# Side-chain replacements in an antibody Fv against a YARHG domain-containing protein

The starting design is an antibody Fv modelled against a YARHG domain-containing protein from Methylobacterium.

Target: MTDHATIRSAILIGLAAAGALLPFQASAQGCEELWYQRNRIFKEAGYCFRTPRGIRTFGNAGCAYDDERDVPLSVRQRDAVAAIRETERLLGCRP

Starting design: VH: QVELVQSGAEVKKPGESLKISCKGSGYTAINNLIGWVRQAPGKGLEWMGIINIDSSAYRYSPSFQGQVTISADKSISTAYLQWSSLKASDTAMYYCARIKLLKGGPVFEYWGQGTLVTVSS VL: DIALTQPASVSGSPGQSITISCTGTSSDGGNMDHASWYQQHPGKAPKLMIYEVSKRPSGVSNRFSGSKSGNTASLTISGLQAEDEADYYCSSNGSGDPVFVFGGGTKLTVL

Computed backbone of the complex, before any changes:
């Protein structure tokens, strides 16, 4: 129980000492939005998420496709996914 | 067609703050990337950073990390470049540019007209 | 310090062809597979002239062409005209994408 408060305090102190708190935090939030937008396309097309993050965020109710390669994305959807992936890479977002 | 309109020229003193803007029109897709580029008088182009207006995800050039703040307001399709305390060495032309991501990487496809910032006593 | 190296200036006469080089180092921007070129007239914003080494945006004259060999990208302007007099900047990704760099620029003078 007390370890949670100690960890939170240490994280805050560490971030302040690093002197890059705002850019790191804002970039992480924007990266989450990009990840969400990309994976929403897969959710709408019937993908069955395999990662805990994907399952927690979107769920698998009614999904049809276990392999991303089999998901029937339109040309526009494939282009959007590719564009978002390249944006994530350009901005240094984690995979 | 994409068009970028930047805020007007600024004359400031050292230590003052400044926020300049770049308003885009045309495309509103989620992949709306704006880059900031500095050009000191008589010098070349320097990339400062990139922001996705729709998500506010950003990345600074290492040379400018901690020197400026890049931000956006997606509701008005506007990116911002901000200094908390200007220095004389911040005197430059500042361009915004719409970045197109291609398979081979980013290109600065459309450019704003520039904002001249002059910092002097 | 510029990671892409361009000559400071080049010159040519009307009607001639000229080539501007842009060389990356292997440590910071040496992969020229995705080189771009920008033209900047005095007092004006840069304009994209070439992307992905050799492709032209709509509205750019076919007198402008791009190529690469190893870590060197080249912009060639054929049929040189007075309005080609400008500064030219190359750009590329760094070797660890998505690092982005501009060259130092080349002033083209048309004599």

Residues are numbered sequentially along each chain, and the antibody's are marked heavy or light. The heavy-chain CDR loops cover a helical surface of the target that includes the nonpolar L34, I84, L90 and L91, together with E86 and T87. At one edge, heavy Y58 reaches a target loop containing P23, A26 and S27. All structures and binding effects described here are computed, not measured. Each mutant is compared with the parent sequence, meaning the best design up to that point.

1. Heavy L101F replaces a CDR-H3 leucine that rests against target E86 and T87. With this replacement, the complex is predicted to be about as stable as before. The phenylalanine keeps both contacts and also reaches target L90, but the extra contact apparently adds little. Leucine stays.

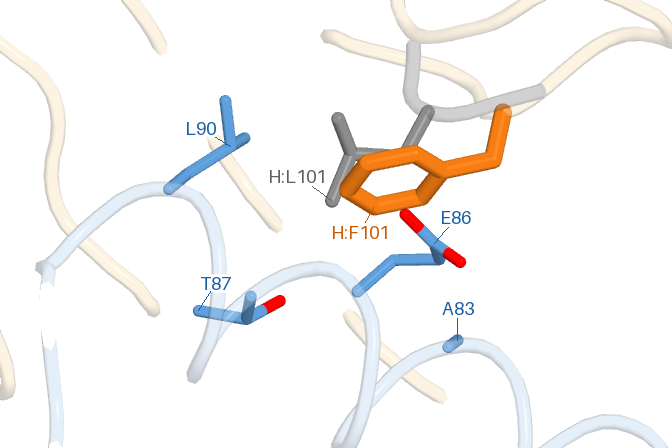
Heavy L101F is shown near target A83, E86, T87 and L90, with the old side chain gray, the new one orange and target residues blue. Here and below, any dashes link polar atoms that lie close in one sampled model; a bond that most other predictions lack is treated as absent in the text.

2. Heavy A57W replaces a CDR-H2 alanine lying against target G30. The mutant is predicted to hold the target far less firmly and is set aside. It cannot be placed reliably, but a likely explanation is that the close approach to a helical glycine leaves no room for an indole ring.

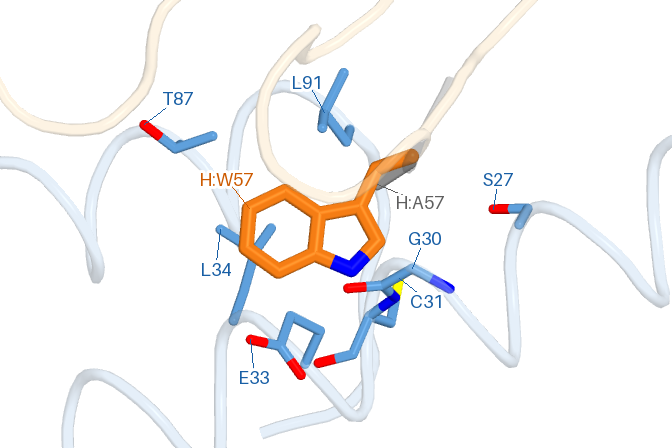
Heavy A57W is laid onto the parent's pose, among target S27, G30, C31, E33, L34, T87 and L91.

3. Light D97I changes a CDR-L3 aspartate that has no consistent contact with the target. In its presence, predicted binding is diminished, so aspartate is retained. The mutant's placement is uncertain, and the contacts do not explain the loss.

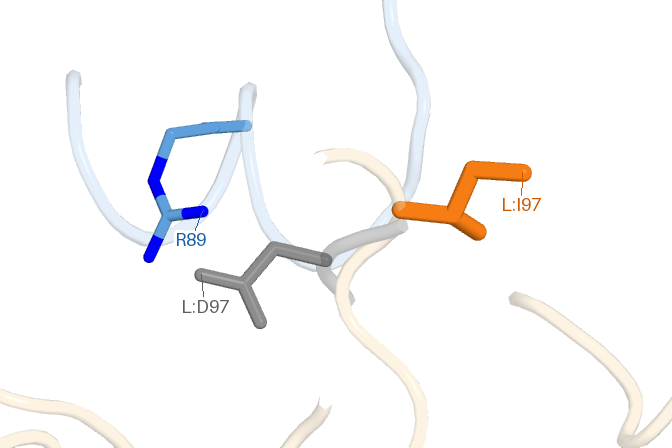
Light D97I is shown with target R89.

4. Heavy S55V/P106A changes a CDR-H2 serine touching target G30, E33 and L34, and a CDR-H3 proline touching target L90. This form is predicted to perform better and becomes the parent sequence. The pose shifts, with the valine against target E33 and L34 and the alanine still on target L90. The backbone of heavy G104 gains a hydrogen bond to target E86, while that of heavy Y58 loses one to target S27. Valine may suit the neighbouring leucine, and removing proline may let CDR-H3 settle differently, but neither replacement can be credited alone.

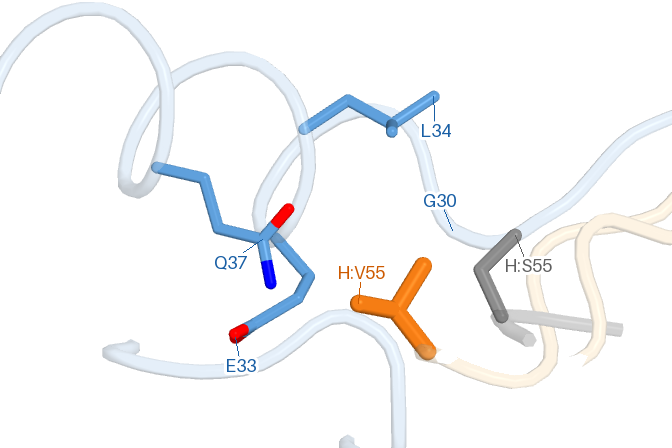
Heavy S55V is shown beside target G30, E33, L34 and Q37.

5. Heavy A57Y replaces the alanine that now contacts both G30 and L34 of the target. Its computed effect is to weaken binding greatly, and alanine stays. No dependable structure emerges, although a second large loss with an aromatic residue supports the inference that space here is tight.

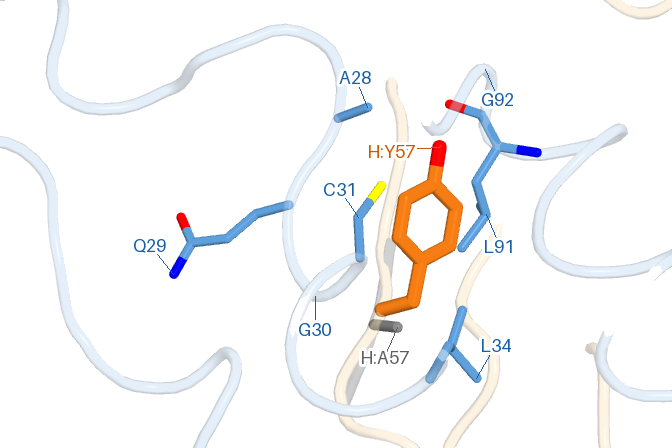
Heavy A57Y is laid onto the parent's pose, near target residues including G30, C31, L34 and L91.

6. Heavy K103E/A106L changes two CDR-H3 residues, a lysine that grazes target E86 and an alanine that meets target L90. With both replacements, the complex is expected to be less stable, and neither is kept. The new contacts are uncertain. Glutamate could repel target E86, or leucine could crowd target L90, but the two effects cannot be separated.

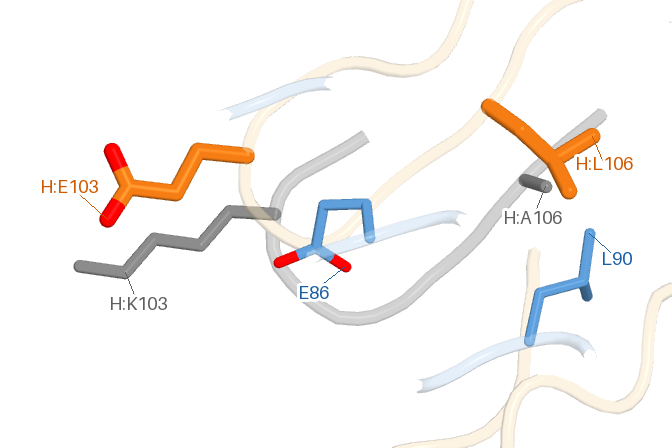
Heavy K103E/A106L is shown with target E86 and L90.

7. Heavy L101W replaces the leucine, which in this parent lies against target A83 and E86. The modelled antibody holds the target less firmly, so the parent stands. The tryptophan's position is unresolved. Since phenylalanine is tolerated in the starting design, the site may accept a single ring but not a larger fused pair.

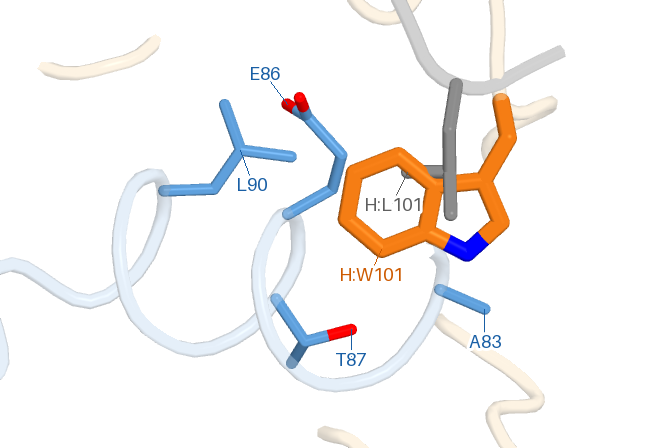
Heavy L101W is shown near target A83, E86, T87 and L90.

8. Heavy N31I replaces a CDR-H1 asparagine that touches target A83 and forms hydrogen bonds to its backbone and to target T87. Binding appears enhanced in the prediction, and the replacement is carried forward. In a shifted pose, isoleucine contacts target A83 without either hydrogen bond, and heavy Y58 gains contact with target S27. A polar group must give up its bonds to water on entering an interface, so a nonpolar side chain may be cheaper to bury here.

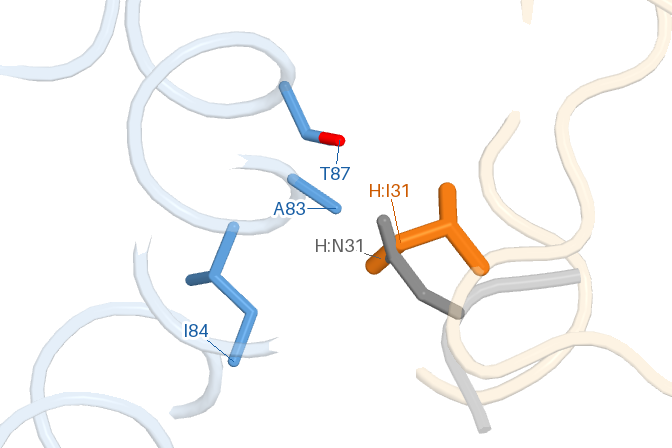
Heavy N31I is shown beside target A83, I84 and T87.

9. Heavy L101N puts an amide in place of the leucine, now in contact with target A83. This form is predicted to perform worse than the parent sequence and is dropped. The asparagine hydrogen-bonds to the backbone of target A83 and touches target E86. As the pose shifts, heavy I30 reaches target D79 and heavy A57 reaches target L34, while heavy Y58 trades its packing against target S27 for a backbone hydrogen bond with target Q29. These additions probably fail to repay the loss of leucine's nonpolar surface.

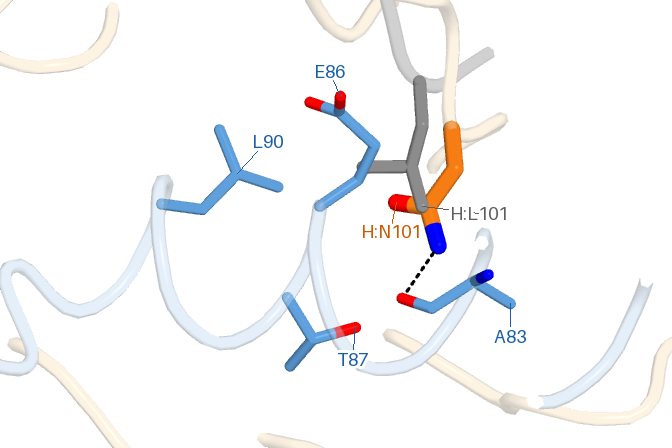
Heavy L101N is shown with target A83, E86, T87 and L90.

10. Heavy Y58R/L101F replaces the CDR-H2 tyrosine, which lies against target P23 and S27 and hydrogen-bonds to both, and the leucine beside target A83. The predicted effect is weaker binding, so the parent is unchanged. Arginine only brushes target A26 and L91, phenylalanine meets target A83, E86 and T87, and heavy A57 gains contact with target L34. Because heavy L101F alone is neutral in an earlier parent, suspicion falls on the arginine, although this mutant does not isolate it.

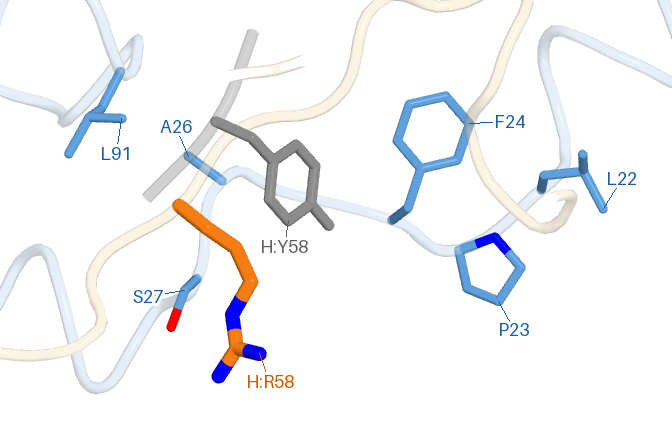
Heavy Y58R is shown near target L22, P23, F24, A26, S27 and L91.

11. Heavy N52A shortens a CDR-H2 asparagine in marginal contact with target L34 and T87. With alanine here, the complex is predicted to be more stable, and the mutant becomes the parent sequence. The alanine itself only skims target T87, but heavy I30 gains contacts with target D79 and A83. Removing a poorly engaged amide may allow neighbouring CDR-H1 to sit more closely.

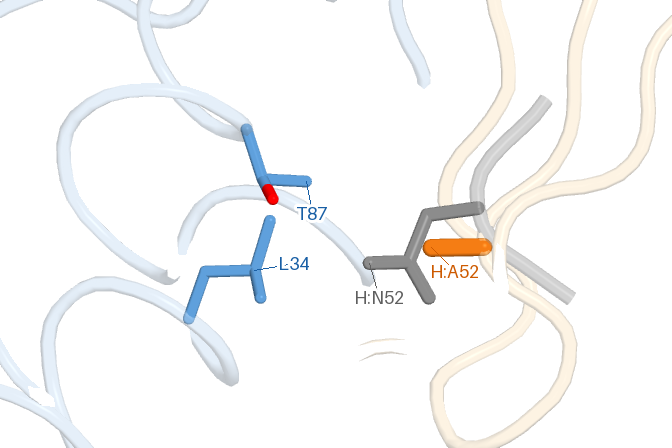
Heavy N52A is shown with target L34 and T87.

12. Heavy Y58T replaces the tyrosine, which now contacts target A26 and S27 and bonds to the latter through its own backbone. The mutant is computed to hold the target about as firmly, and tyrosine stays. Threonine loses the packing but keeps the hydrogen bond, and heavy V55 gains contact with target G30. The ring seems dispensable.

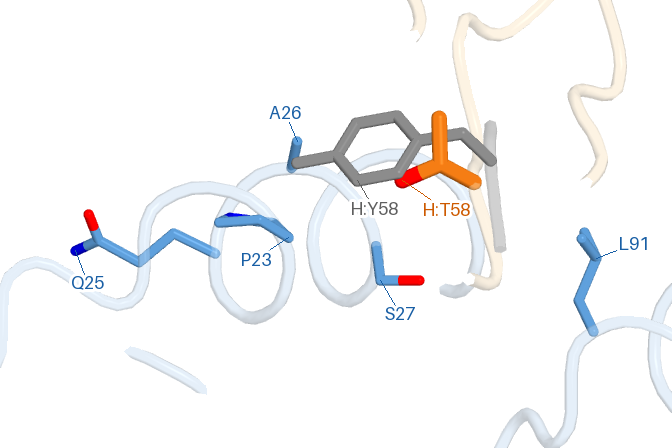
Heavy Y58T is shown near target P23, Q25, A26, S27 and L91.

13. Heavy Y58S/light V99P changes the same tyrosine beside target A26 and S27, along with a CDR-L3 valine touching target L90. Modelled binding appears essentially unaffected, and neither replacement is adopted. Serine makes only faint contact with target S27 and L91, as does proline with target L90. Unless their effects cancel, both positions probably contribute little.

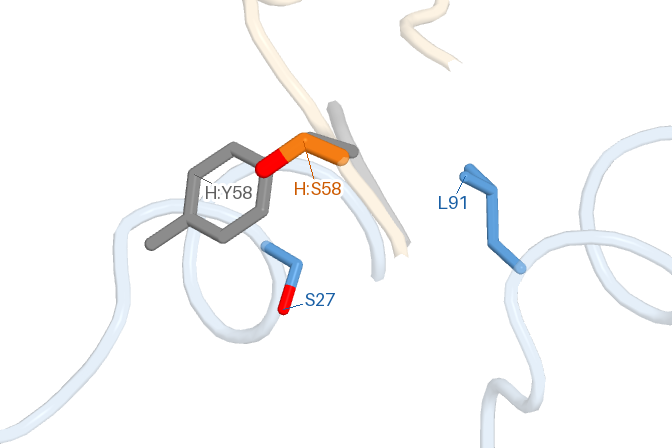
Heavy Y58S is shown with target S27 and L91, with the parent laid onto the mutant's pose.

14. Light V99I lengthens the valine that meets target L90. This form is predicted to perform on a par with the parent sequence, which is retained. Isoleucine touches the same residue, suggesting that its extra carbon finds little more to cover.

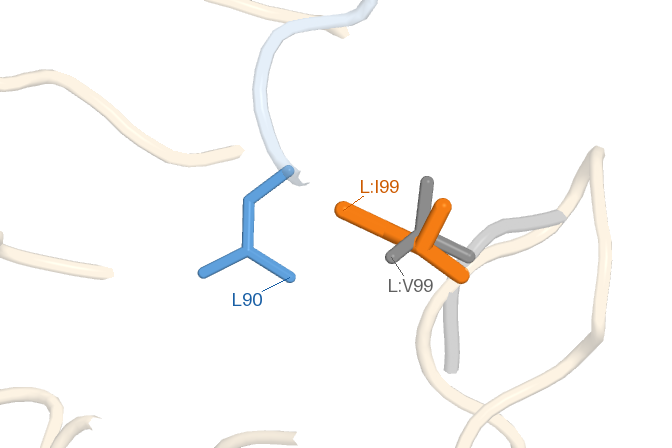
Light V99I is shown beside target L90.

15. Heavy I31F replaces the isoleucine now seated against target A83, I84 and T87. The replacement is predicted to weaken binding, and isoleucine stays. The ring keeps target I84 but otherwise contacts target L34 and Q37, while heavy I30 loses target D79. Nonpolar character alone seems insufficient, as the larger, flat side chain probably fits this helix less well.

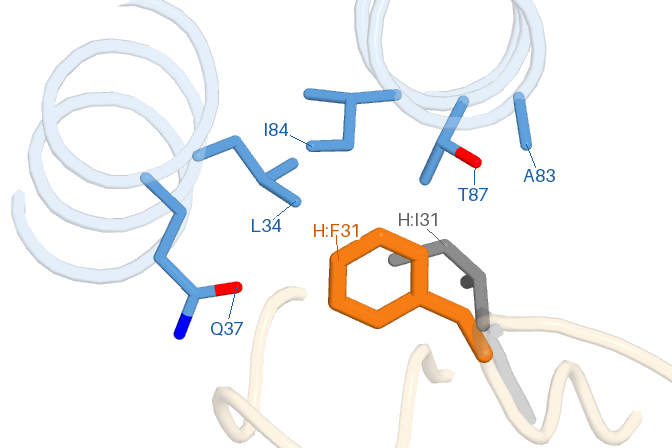
Heavy I31F is shown among target L34, Q37, A83, I84 and T87.

The best design overall is mutant 11, which carries heavy N31I/N52A/S55V/P106A. It is predicted to perform far better than the starting design, and its interface is modelled with moderate confidence.

Final design: VH: QVELVQSGAEVKKPGESLKISCKGSGYTAIINLIGWVRQAPGKGLEWMGIIAIDVSAYRYSPSFQGQVTISADKSISTAYLQWSSLKASDTAMYYCARIKLLKGGAVFEYWGQGTLVTVSS VL: DIALTQPASVSGSPGQSITISCTGTSSDGGNMDHASWYQQHPGKAPKLMIYEVSKRPSGVSNRFSGSKSGNTASLTISGLQAEDEADYYCSSNGSGDPVFVFGGGTKLTVL

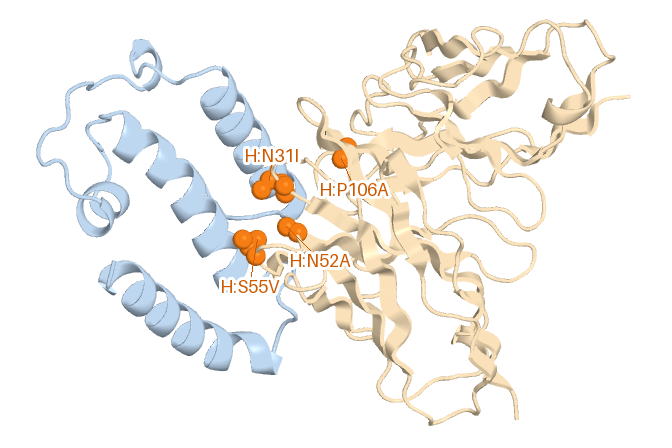
The whole final complex is shown with the target pale blue, the antibody pale orange and the side chains that differ from the start as orange spheres.

For this target, the predictions favor compact nonpolar side chains along the helices. Heavy I30, I31, L33 and L101 cover the target surface from D79 to T87. Heavy I50 and A106 join light V99 and F100 around target L90, while heavy V55 meets target E33 and L34. Hydrogen bonds run from heavy R59 to the backbone of target L90, and from the backbone of heavy G104 to target E86 and R89.

The preferred choices are isoleucine at heavy 31, alanine at heavy 52 and 57, leucine or phenylalanine at heavy 101, and valine at heavy 55 paired with alanine at heavy 106. Heavy 58 and light 99 allow more variety. The predictions argue most strongly against large aromatic residues at heavy 57, and also against phenylalanine at heavy 31, tryptophan or asparagine at heavy 101, and isoleucine at light 97. Heavy K103E/A106L and heavy Y58R/L101F are disfavored as pairs.